# Side-chain edits to a nanobody against a carboxymuconolactone decarboxylase-like protein

A glutamine on one helix, with an arginine beside it and a tryptophan and a phenylalanine a turn or two away, marks this site on the target, a carboxymuconolactone decarboxylase-like domain-containing protein. The binder is a nanobody (VHH). All structures are modelled, and the effect of each edit on binding is computed from an interface score rather than measured.

Target sequence: MTPDVPDRAALAQLAPRLARLAEETLFGDIWQRPTLSARERSLITLAILASLGWVQQLPWHIAFARQNGLSRDELEELFTHLAFYAGLPAAVTAVGYLPPREEVTPCR

Starting nanobody: QVQLVESGGGLVQPRGSLRLSCAASGFTVSSYNMSWYRQAPGKEREMVSTIRAYRGYTNYSDSVKGRFTISRDNAKNTVYLHMNSLKPEDTAVYYCNALMGSKEPWGQGTQVTVSS

The predicted pose of the binder on its target:
Amino acid sequence: MTPDVPDRAALAQLAPRLARLAEETLFGDIWQRPTLSARERSLITLAILASLGWVQQLPWHIAFARQNGLSRDELEELFTHLAFYAGLPAAVTAVGYLPPREEVTPCR
Amino acid sequence: QVQLVESGGGLVQPRGSLRLSCAASGFTVSSYNMSWYRQAPGKEREMVSTIRAYRGYTNYSDSVKGRFTISRDNAKNTVYLHMNSLKPEDTAVYYCNALMGSKEPWGQGTQVTVSS
Repeated sequence: MTPDVPDRAALAQLAPRLARLAEETLFGDIWQRPTLSARERSLITLAILASLGWVQQLPWHIAFARQNGLSRDELEELFTHLAFYAGLPAAVTAVGYLPPREEVTPCR
Repeated sequence: QVQLVESGGGLVQPRGSLRLSCAASGFTVSSYNMSWYRQAPGKEREMVSTIRAYRGYTNYSDSVKGRFTISRDNAKNTVYLHMNSLKPEDTAVYYCNALMGSKEPWGQGTQVTVSS
């Protein structure tokens, strides 16, 4: 059983100053700057997390990337591309966190 | 127990309107990013709209921008999707979800059908 990353409410209770920095500076300032879109920032963030092996952070950031307009196919492509720069094991590990292809797969 | 229940779907004519509701229990909707997704037959589930915990910032897919509005009512612990100017391409099952750390609970979905 892998321990879960604290969600927003849990982090605010465990470490209120860290939670404020994440909400106000990271997500409220950096992620809001228009020079890179939220979509582009998600691609960068996921590539870093996967390459450095911070795999417990991947589920939240994969979901957030979808909220920022990235499709499952685009995320799969990101991790496939990553294999050639950070290694096949990092890419395969990251692909394991993608949701299944269930709803598009009645390929007969 | 965390639960999301969508409602408000139905059959509607083109250019019509619907309001979808997502009633949440077991958590506070303002504490998490809440999203609407949709899935048409033979297609991937796609993001429609998100309302963020942080200050209620909203985001919309390009295909619905200007036509759909996401909102939340914290007193009712409910998230809404107001859909206007509906098109046949909007026909799908609409799902609500919450981004809760590493977990992403989903509702069972509500069918929206826009007649052609």

Numbering runs sequentially along each chain and follows no antibody convention. In the starting model, the nanobody's CDR1, CDR2 and framework converge on target Q67, while CDR3 lies against target W60, A63 and F64. CDR1 also reaches target D7 and R8, and CDR2 extends to the target's helical stretch from E23 to Q32. All edits are in the nanobody, and each variant is built from and compared with the current lead, initially the starting design.

## 1. Positions 31 and 99

The first variant combines S to Y at position 31 in CDR1 with L to M at position 99 in CDR3. The serine grazes target R8, and the leucine packs against target W60, A63 and F64.

Predicted affinity falls sharply, and the starting design remains the lead. The model finds no reliable binding pose, so new contacts cannot be assigned. Tyrosine may be too bulky near R8, or flexible methionine may fit the hydrophobic patch less well than branched leucine.

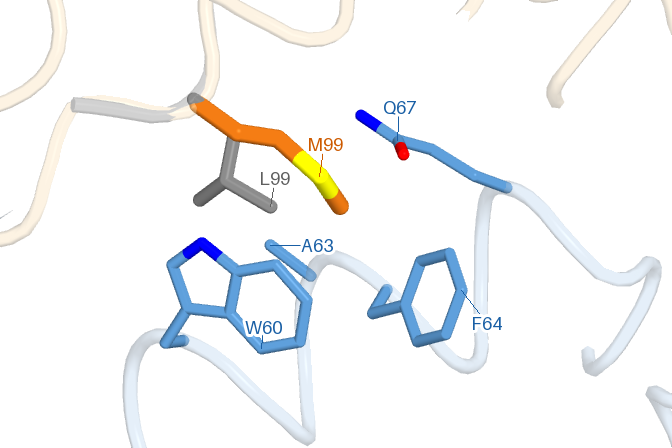
L to M at position 99, with the variant laid onto the earlier design's pose, showing the old side chain in gray, the new one in orange and target W60, A63, F64 and Q67 in blue. Dashes in these pictures mark polar contacts in a single prediction; the description keeps to bonds found in a majority of the models.

## 2. Position 52

The edit is R to I at position 52 in CDR2, where the arginine rests against target F27 and F64.

Predicted affinity is essentially unchanged, and the edit is not kept. Isoleucine holds F64 but loses F27. Elsewhere, a hydrogen bond to the backbone of target Q67 passes from nanobody N59 to Y37, and nanobody M47 shifts from target R66 to N68 and G69. These exchanges may balance out, and the positive charge at position 52 appears dispensable.

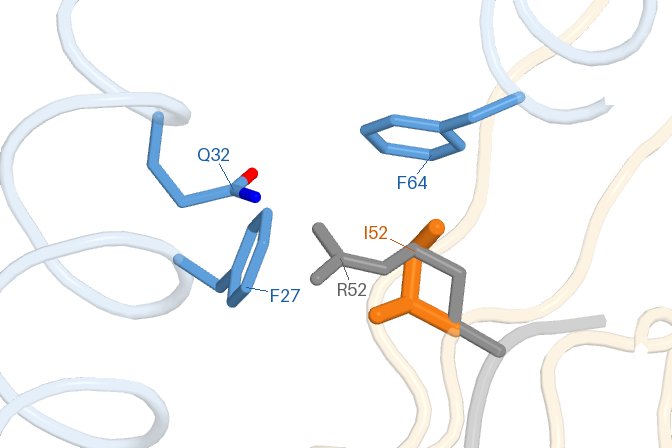
R to I at position 52, with target F27, Q32 and F64.

## 3. Positions 50 and 99

T to R at position 50 in CDR2 is paired with L to P at position 99. The threonine packs against target Q67, and the leucine covers target W60, A63 and F64.

This variant is far inferior by the score and is discarded. It has no dependable pose. Arginine may crowd Q67, while proline shortens the hydrophobic side chain and constrains the CDR3 backbone. Either could be responsible.

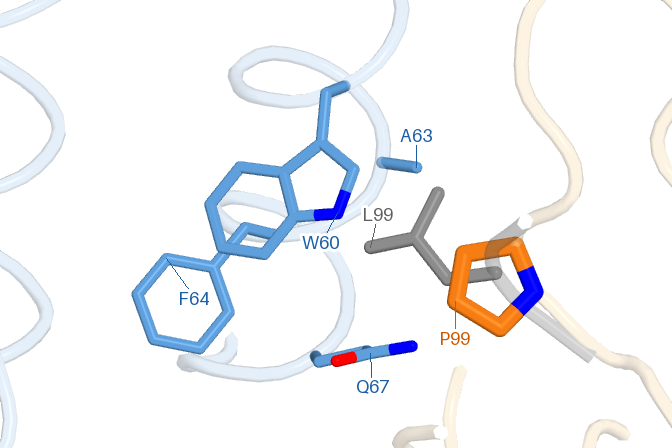
L to P at position 99, laid onto the earlier design's pose, with target W60, A63, F64 and Q67.

## 4. Positions 52 and 57

Both edits lie in CDR2: R to L at position 52 and Y to L at position 57. The arginine contacts target F27 and F64, and the tyrosine contacts target Q32.

The variant performs about as well as the lead in silico and does not replace it. Nanobody L52 only brushes target Q32 and F64, whereas L57 preserves the packing on Q32. An aliphatic side chain thus seems able to stand in for the ring at position 57, at least in this pairing.

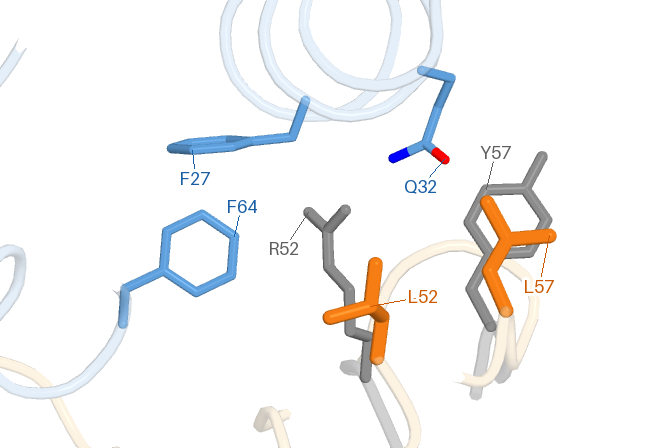
R to L at position 52 and Y to L at position 57, with target F27, Q32 and F64.

## 5. Positions 31 and 35

S to D at position 31 accompanies S to T at position 35, both in CDR1. Nanobody S31 lightly contacts target R8, and S35 hydrogen-bonds to target Q67.

Predicted affinity decreases steeply, and neither edit is retained. The model cannot place the nanobody with confidence. Aspartate would seem to complement R8, and threonine keeps a hydroxyl, so the size of the loss is unexpected. The added methyl group may disturb the fit around Q67, but neither edit is tested alone.

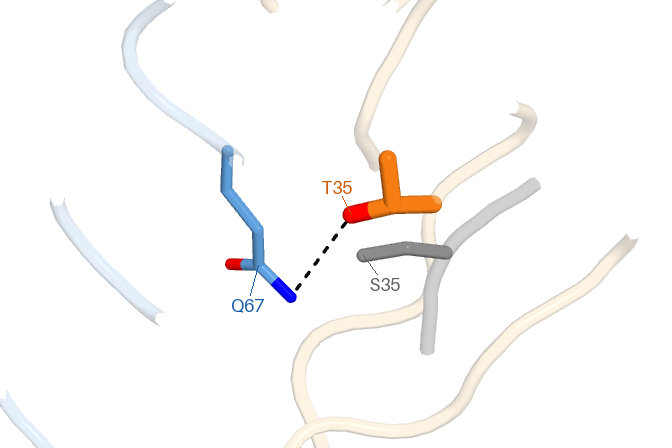
S to T at position 35, with target Q67.

## 6. Positions 31 and 54

This variant carries S to E at position 31 and Y to G at position 54. The serine has marginal contact with target R8, while the CDR2 tyrosine packs on target E23, E24 and G28.

It outperforms the starting design in silico and becomes the current lead, with both edits carried forward. Nanobody E31 forms a salt bridge with target R8, and G54 only skims R8 and E23. Nanobody Y57 gains packing on target G28, and E104 on target A63, while M47 leaves target R66 and A53 leaves target R8. The salt bridge is a plausible source of the gain, although removing the ring may also let CDR2 settle differently.

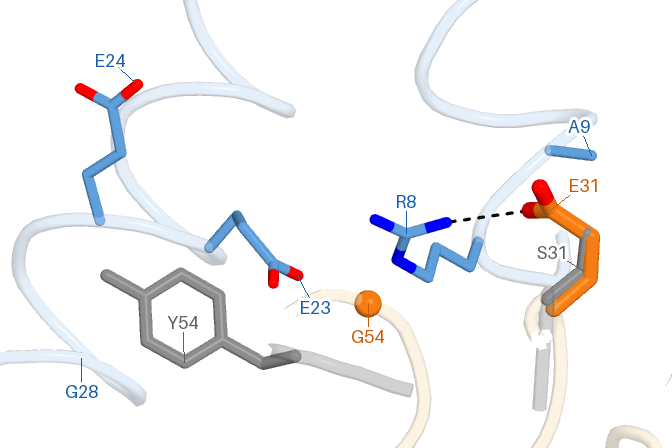
Y to G at position 54 and S to E at position 31, with target R8, A9, E23, E24 and G28.

## 7. Positions 54 and 102

G to P at position 54 is combined with S to R at position 102 in CDR3. The glycine is at the fringe of target R8 and E23, and the serine packs against target P59.

Predicted affinity falls, leaving the lead in place. Nanobody P54 packs on target E23, R102 forms a salt bridge with target D4, and S35, Y37 and R45 gain contacts around target R66 and Q67. However, nanobody N59 loses its hydrogen bond to the Q67 backbone, and E104 loses a salt bridge with R66. Those losses, or the rigidity of proline, may outweigh the additions.

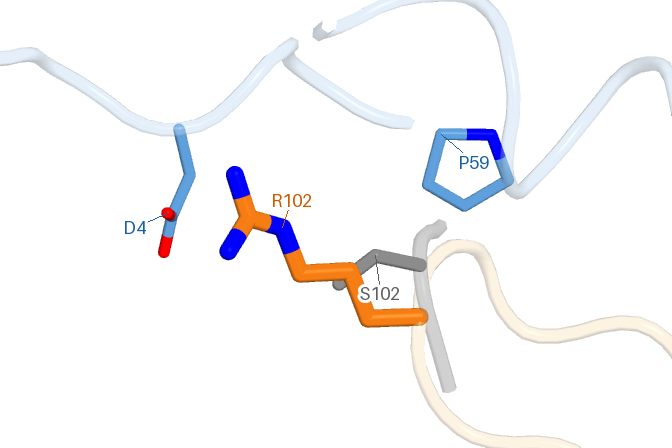
S to R at position 102, with target D4 and P59.

## 8. Position 101

The single edit is G to S at position 101 in CDR3. The glycine makes only slight contact with target W60.

Predicted affinity rises, and this variant becomes the current lead. The serine hydrogen-bonds to the backbone of target V5 and packs against target D7. Nanobody S102 gives up its contact with target P59, and E104 its contact with target A63. The gain belongs to this edit, probably because a small polar residue can engage the exposed backbone of the target's N-terminal loop.

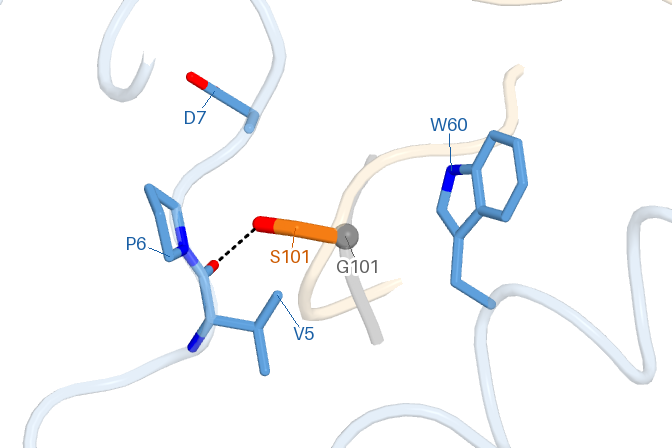
G to S at position 101, with target V5, P6, D7 and W60.

## 9. Positions 33 and 99

The edits are N to W at position 33 in CDR1 and L to R at position 99. The asparagine hydrogen-bonds to target Q67, and the leucine sits on target W60, A63 and F64.

The variant underperforms severely in silico and is set aside. No credible pose emerges. Tryptophan replaces a compact hydrogen-bonding amide with a large ring, and arginine brings charge to a hydrophobic patch, so both are reasonable suspects.

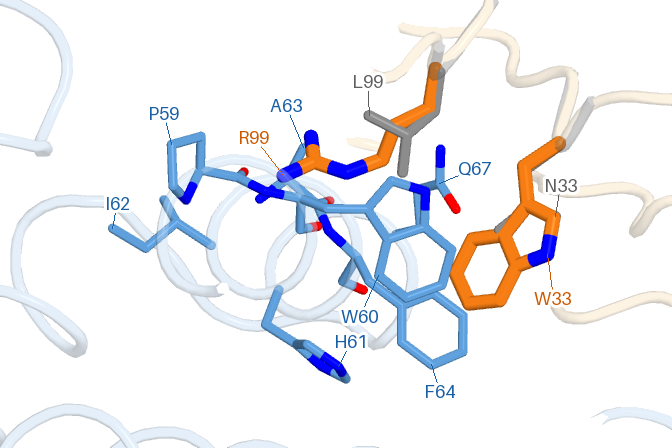
N to W at position 33 and L to R at position 99, laid onto the earlier design's pose, with target P59, W60, H61, I62, A63, F64 and Q67.

## 10. Position 32

Y to F at position 32 removes a hydroxyl from CDR1. The tyrosine both hydrogen-bonds to target D7 and packs against it.

The result is inferior by the score, so tyrosine stays. Phenylalanine loses the hydrogen bond and keeps only a faint contact with D7. Since the hydroxyl is the only chemical difference, it likely anchors the ring against the aspartate.

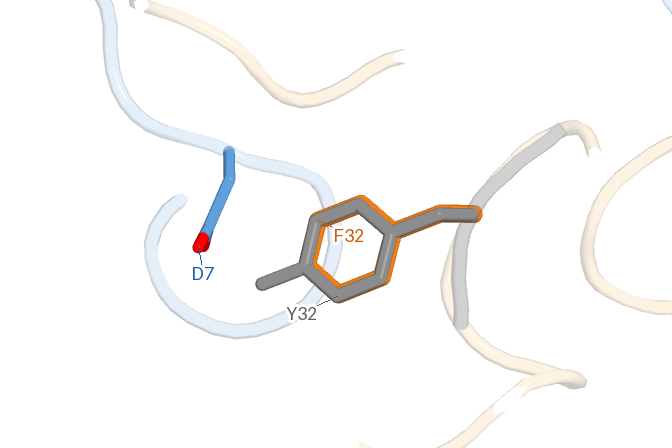
Y to F at position 32, with target D7.

## 11. Positions 32 and 97

Y to S at position 32 comes with N to Y at position 97 in CDR3. Nanobody Y32 is the hydrogen-bonding and packing partner of target D7, while N97 just reaches target Q67.

Predicted affinity decreases, and the lead stands. Nanobody S32 has no persistent contact with the target. Nanobody Y97 and L99 now pack on Q67, and N33 gains a backbone hydrogen bond to it. These additions apparently do not make up for losing D7. Together with variant 10, this suggests that position 32 needs both a hydroxyl and the reach of the ring.

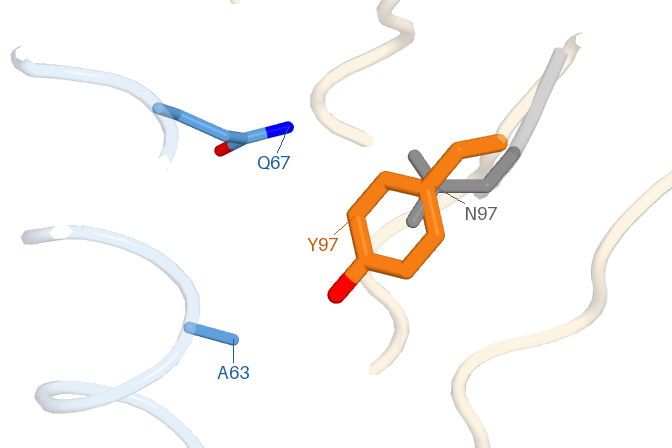
N to Y at position 97, with target A63 and Q67.

## 12. Positions 31 and 54

Here E to V at position 31 is paired with G to K at position 54. The glutamate forms the salt bridge with target R8, and the glycine lies loosely near target R8 and E23.

This combination underperforms in silico and is not adopted. Valine merely grazes target R8 and A9, and lysine packs on E23 without forming a salt bridge. Loss of the charge pair is the simplest explanation, though a cost from filling position 54 is also possible.

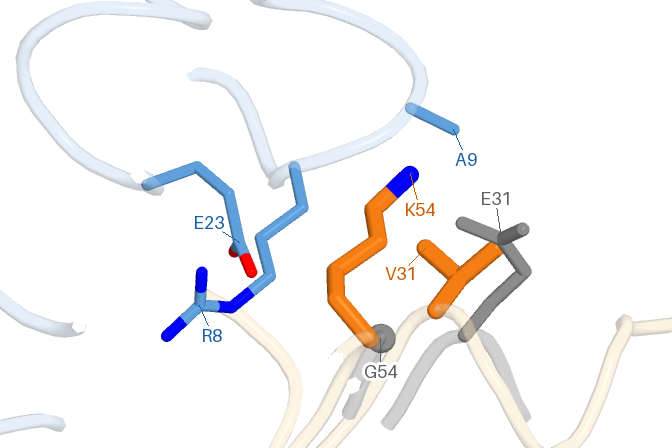
E to V at position 31 and G to K at position 54, with target R8, A9 and E23.

## 13. Positions 30 and 52

The variant has S to R at position 30 in CDR1 and R to Q at position 52. The serine is in glancing contact with target R8, and the arginine packs on target F27 and F64.

It is superior by the score, and both edits enter the new lead. Nanobody Q52 keeps F64 but not F27, while R30 sits close to the like charge of target R8, normally an unfavorable arrangement. The contacts do not explain the gain, and neither edit can be credited separately.

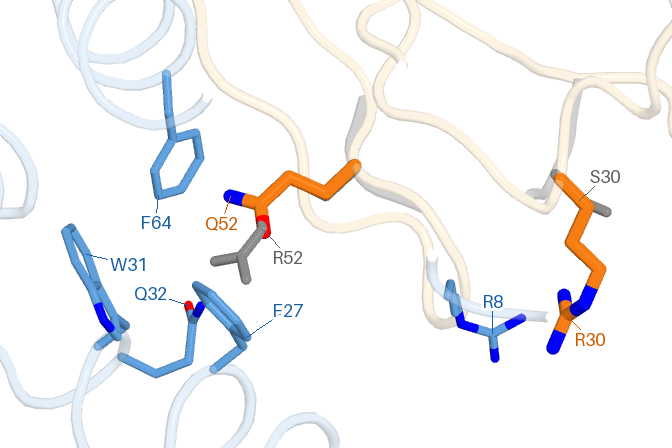
R to Q at position 52 and S to R at position 30, with target R8, F27, W31, Q32 and F64.

## 14. Position 52

The edit is Q to V at position 52, where the glutamine packs against target F64.

Predicted affinity falls a long way, and glutamine is retained. Valine scarcely reaches F64 and, as the shortest residue tried here, may leave a gap. That is at best a partial explanation, because leucine also makes little contact in variant 4, on an earlier background, without a comparable penalty.

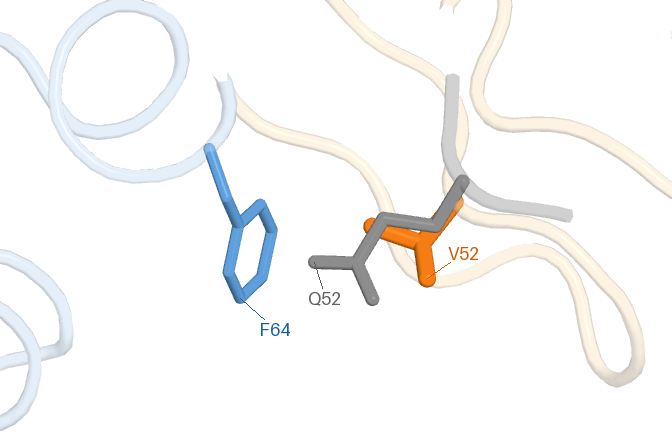
Q to V at position 52, with target F64.

## 15. Positions 31 and 55

E to S at position 31 restores the starting residue, alongside R to G at position 55 in CDR2. The glutamate pairs with target R8, and the arginine lightly touches target E23, E24 and G28.

Predicted affinity decreases markedly, and the lead is unchanged. Serine keeps only a trace of contact with R8, and glycine a trace with E23. As in variant 12, the loss coincides with a broken salt bridge. Removing a positive charge near the target's glutamates, or loosening CDR2 with a second consecutive glycine, may also contribute.

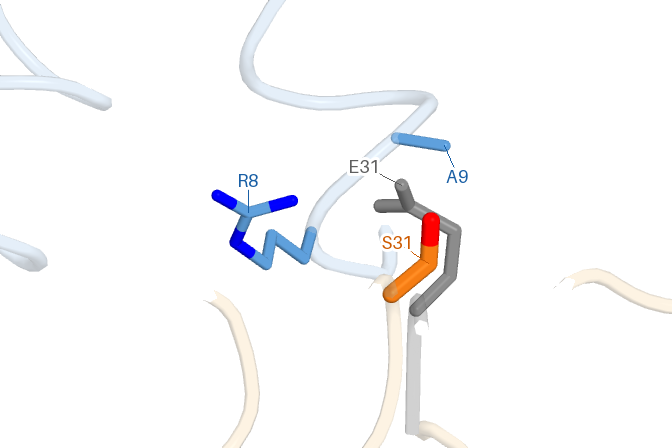
E to S at position 31, with target R8 and A9.

## 16. Position 50

The edit is T to K at position 50. The threonine packs against target Q67.

By the score, the variant is greatly inferior, and the edit is rejected. Lysine still packs on Q67 and adds a hydrogen bond to target N68, and nanobody R55 gains a salt bridge with target E24. Nanobody S101, however, loses a hydrogen bond to the backbone of target P6. These changes do not readily account for so large a drop. A long, charged side chain may be costly to bury here, which would also fit the arginine in variant 3.

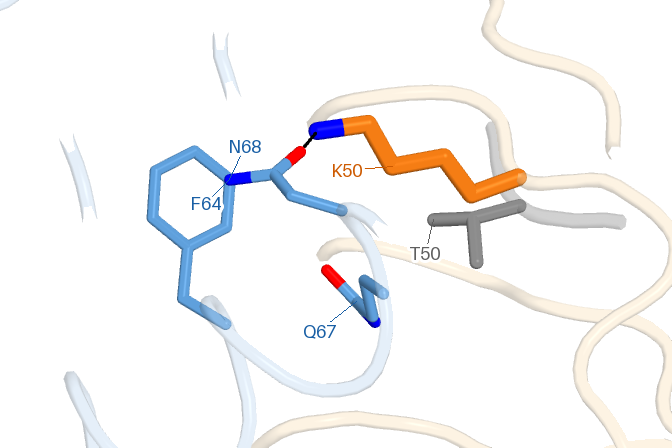
T to K at position 50, with target F64, Q67 and N68.

## The best design and what the target favors

The best design overall is variant 13, which has a confidently modelled interface and a far higher predicted affinity than the start. It carries S to R at position 30, S to E at position 31, R to Q at position 52, Y to G at position 54 and G to S at position 101.

Final nanobody: QVQLVESGGGLVQPRGSLRLSCAASGFTVREYNMSWYRQAPGKEREMVSTIQAGRGYTNYSDSVKGRFTISRDNAKNTVYLHMNSLKPEDTAVYYCNALMSSKEPWGQGTQVTVSS

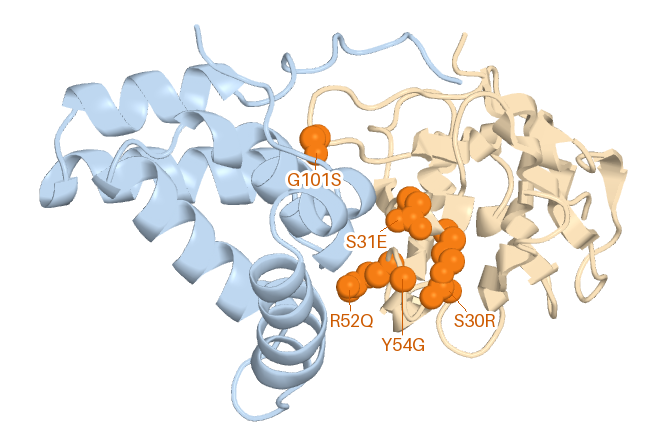
The whole final complex, with the target in pale blue, the nanobody in pale orange and the side chains that differ from the start as orange spheres.

The predictions favor compact polar residues around target Q67. Nanobody N33 and S35 hydrogen-bond to it, N59 bonds to its backbone, and T50 and M47 pack against it. Nanobody L99 covers the adjacent hydrophobic patch of target W60, A63 and F64, with Q52 also on F64 and Y57 on target G28 and Q32. Every variant that replaces N33, S35 or L99 loses its modelled pose, although each also carries a second edit.

Near the target's N-terminus, the predictions favor specific polar partners: tyrosine at position 32 for target D7, serine at position 101 for the backbone of target V5 to D7, and glutamate at position 31 for target R8. Single edits support the first two, while the glutamate rests on consistent results from paired edits. Nanobody R30 and G54 belong to the best design, but their individual value is unresolved.

The predictions argue against long basic residues at position 50, valine at position 52 and removal of the hydroxyl at position 32, and they suggest caution with any change at position 99. They also disfavor giving up the established polar contacts for new ones, since variants 7, 11 and 16 all add interactions and still lose predicted affinity.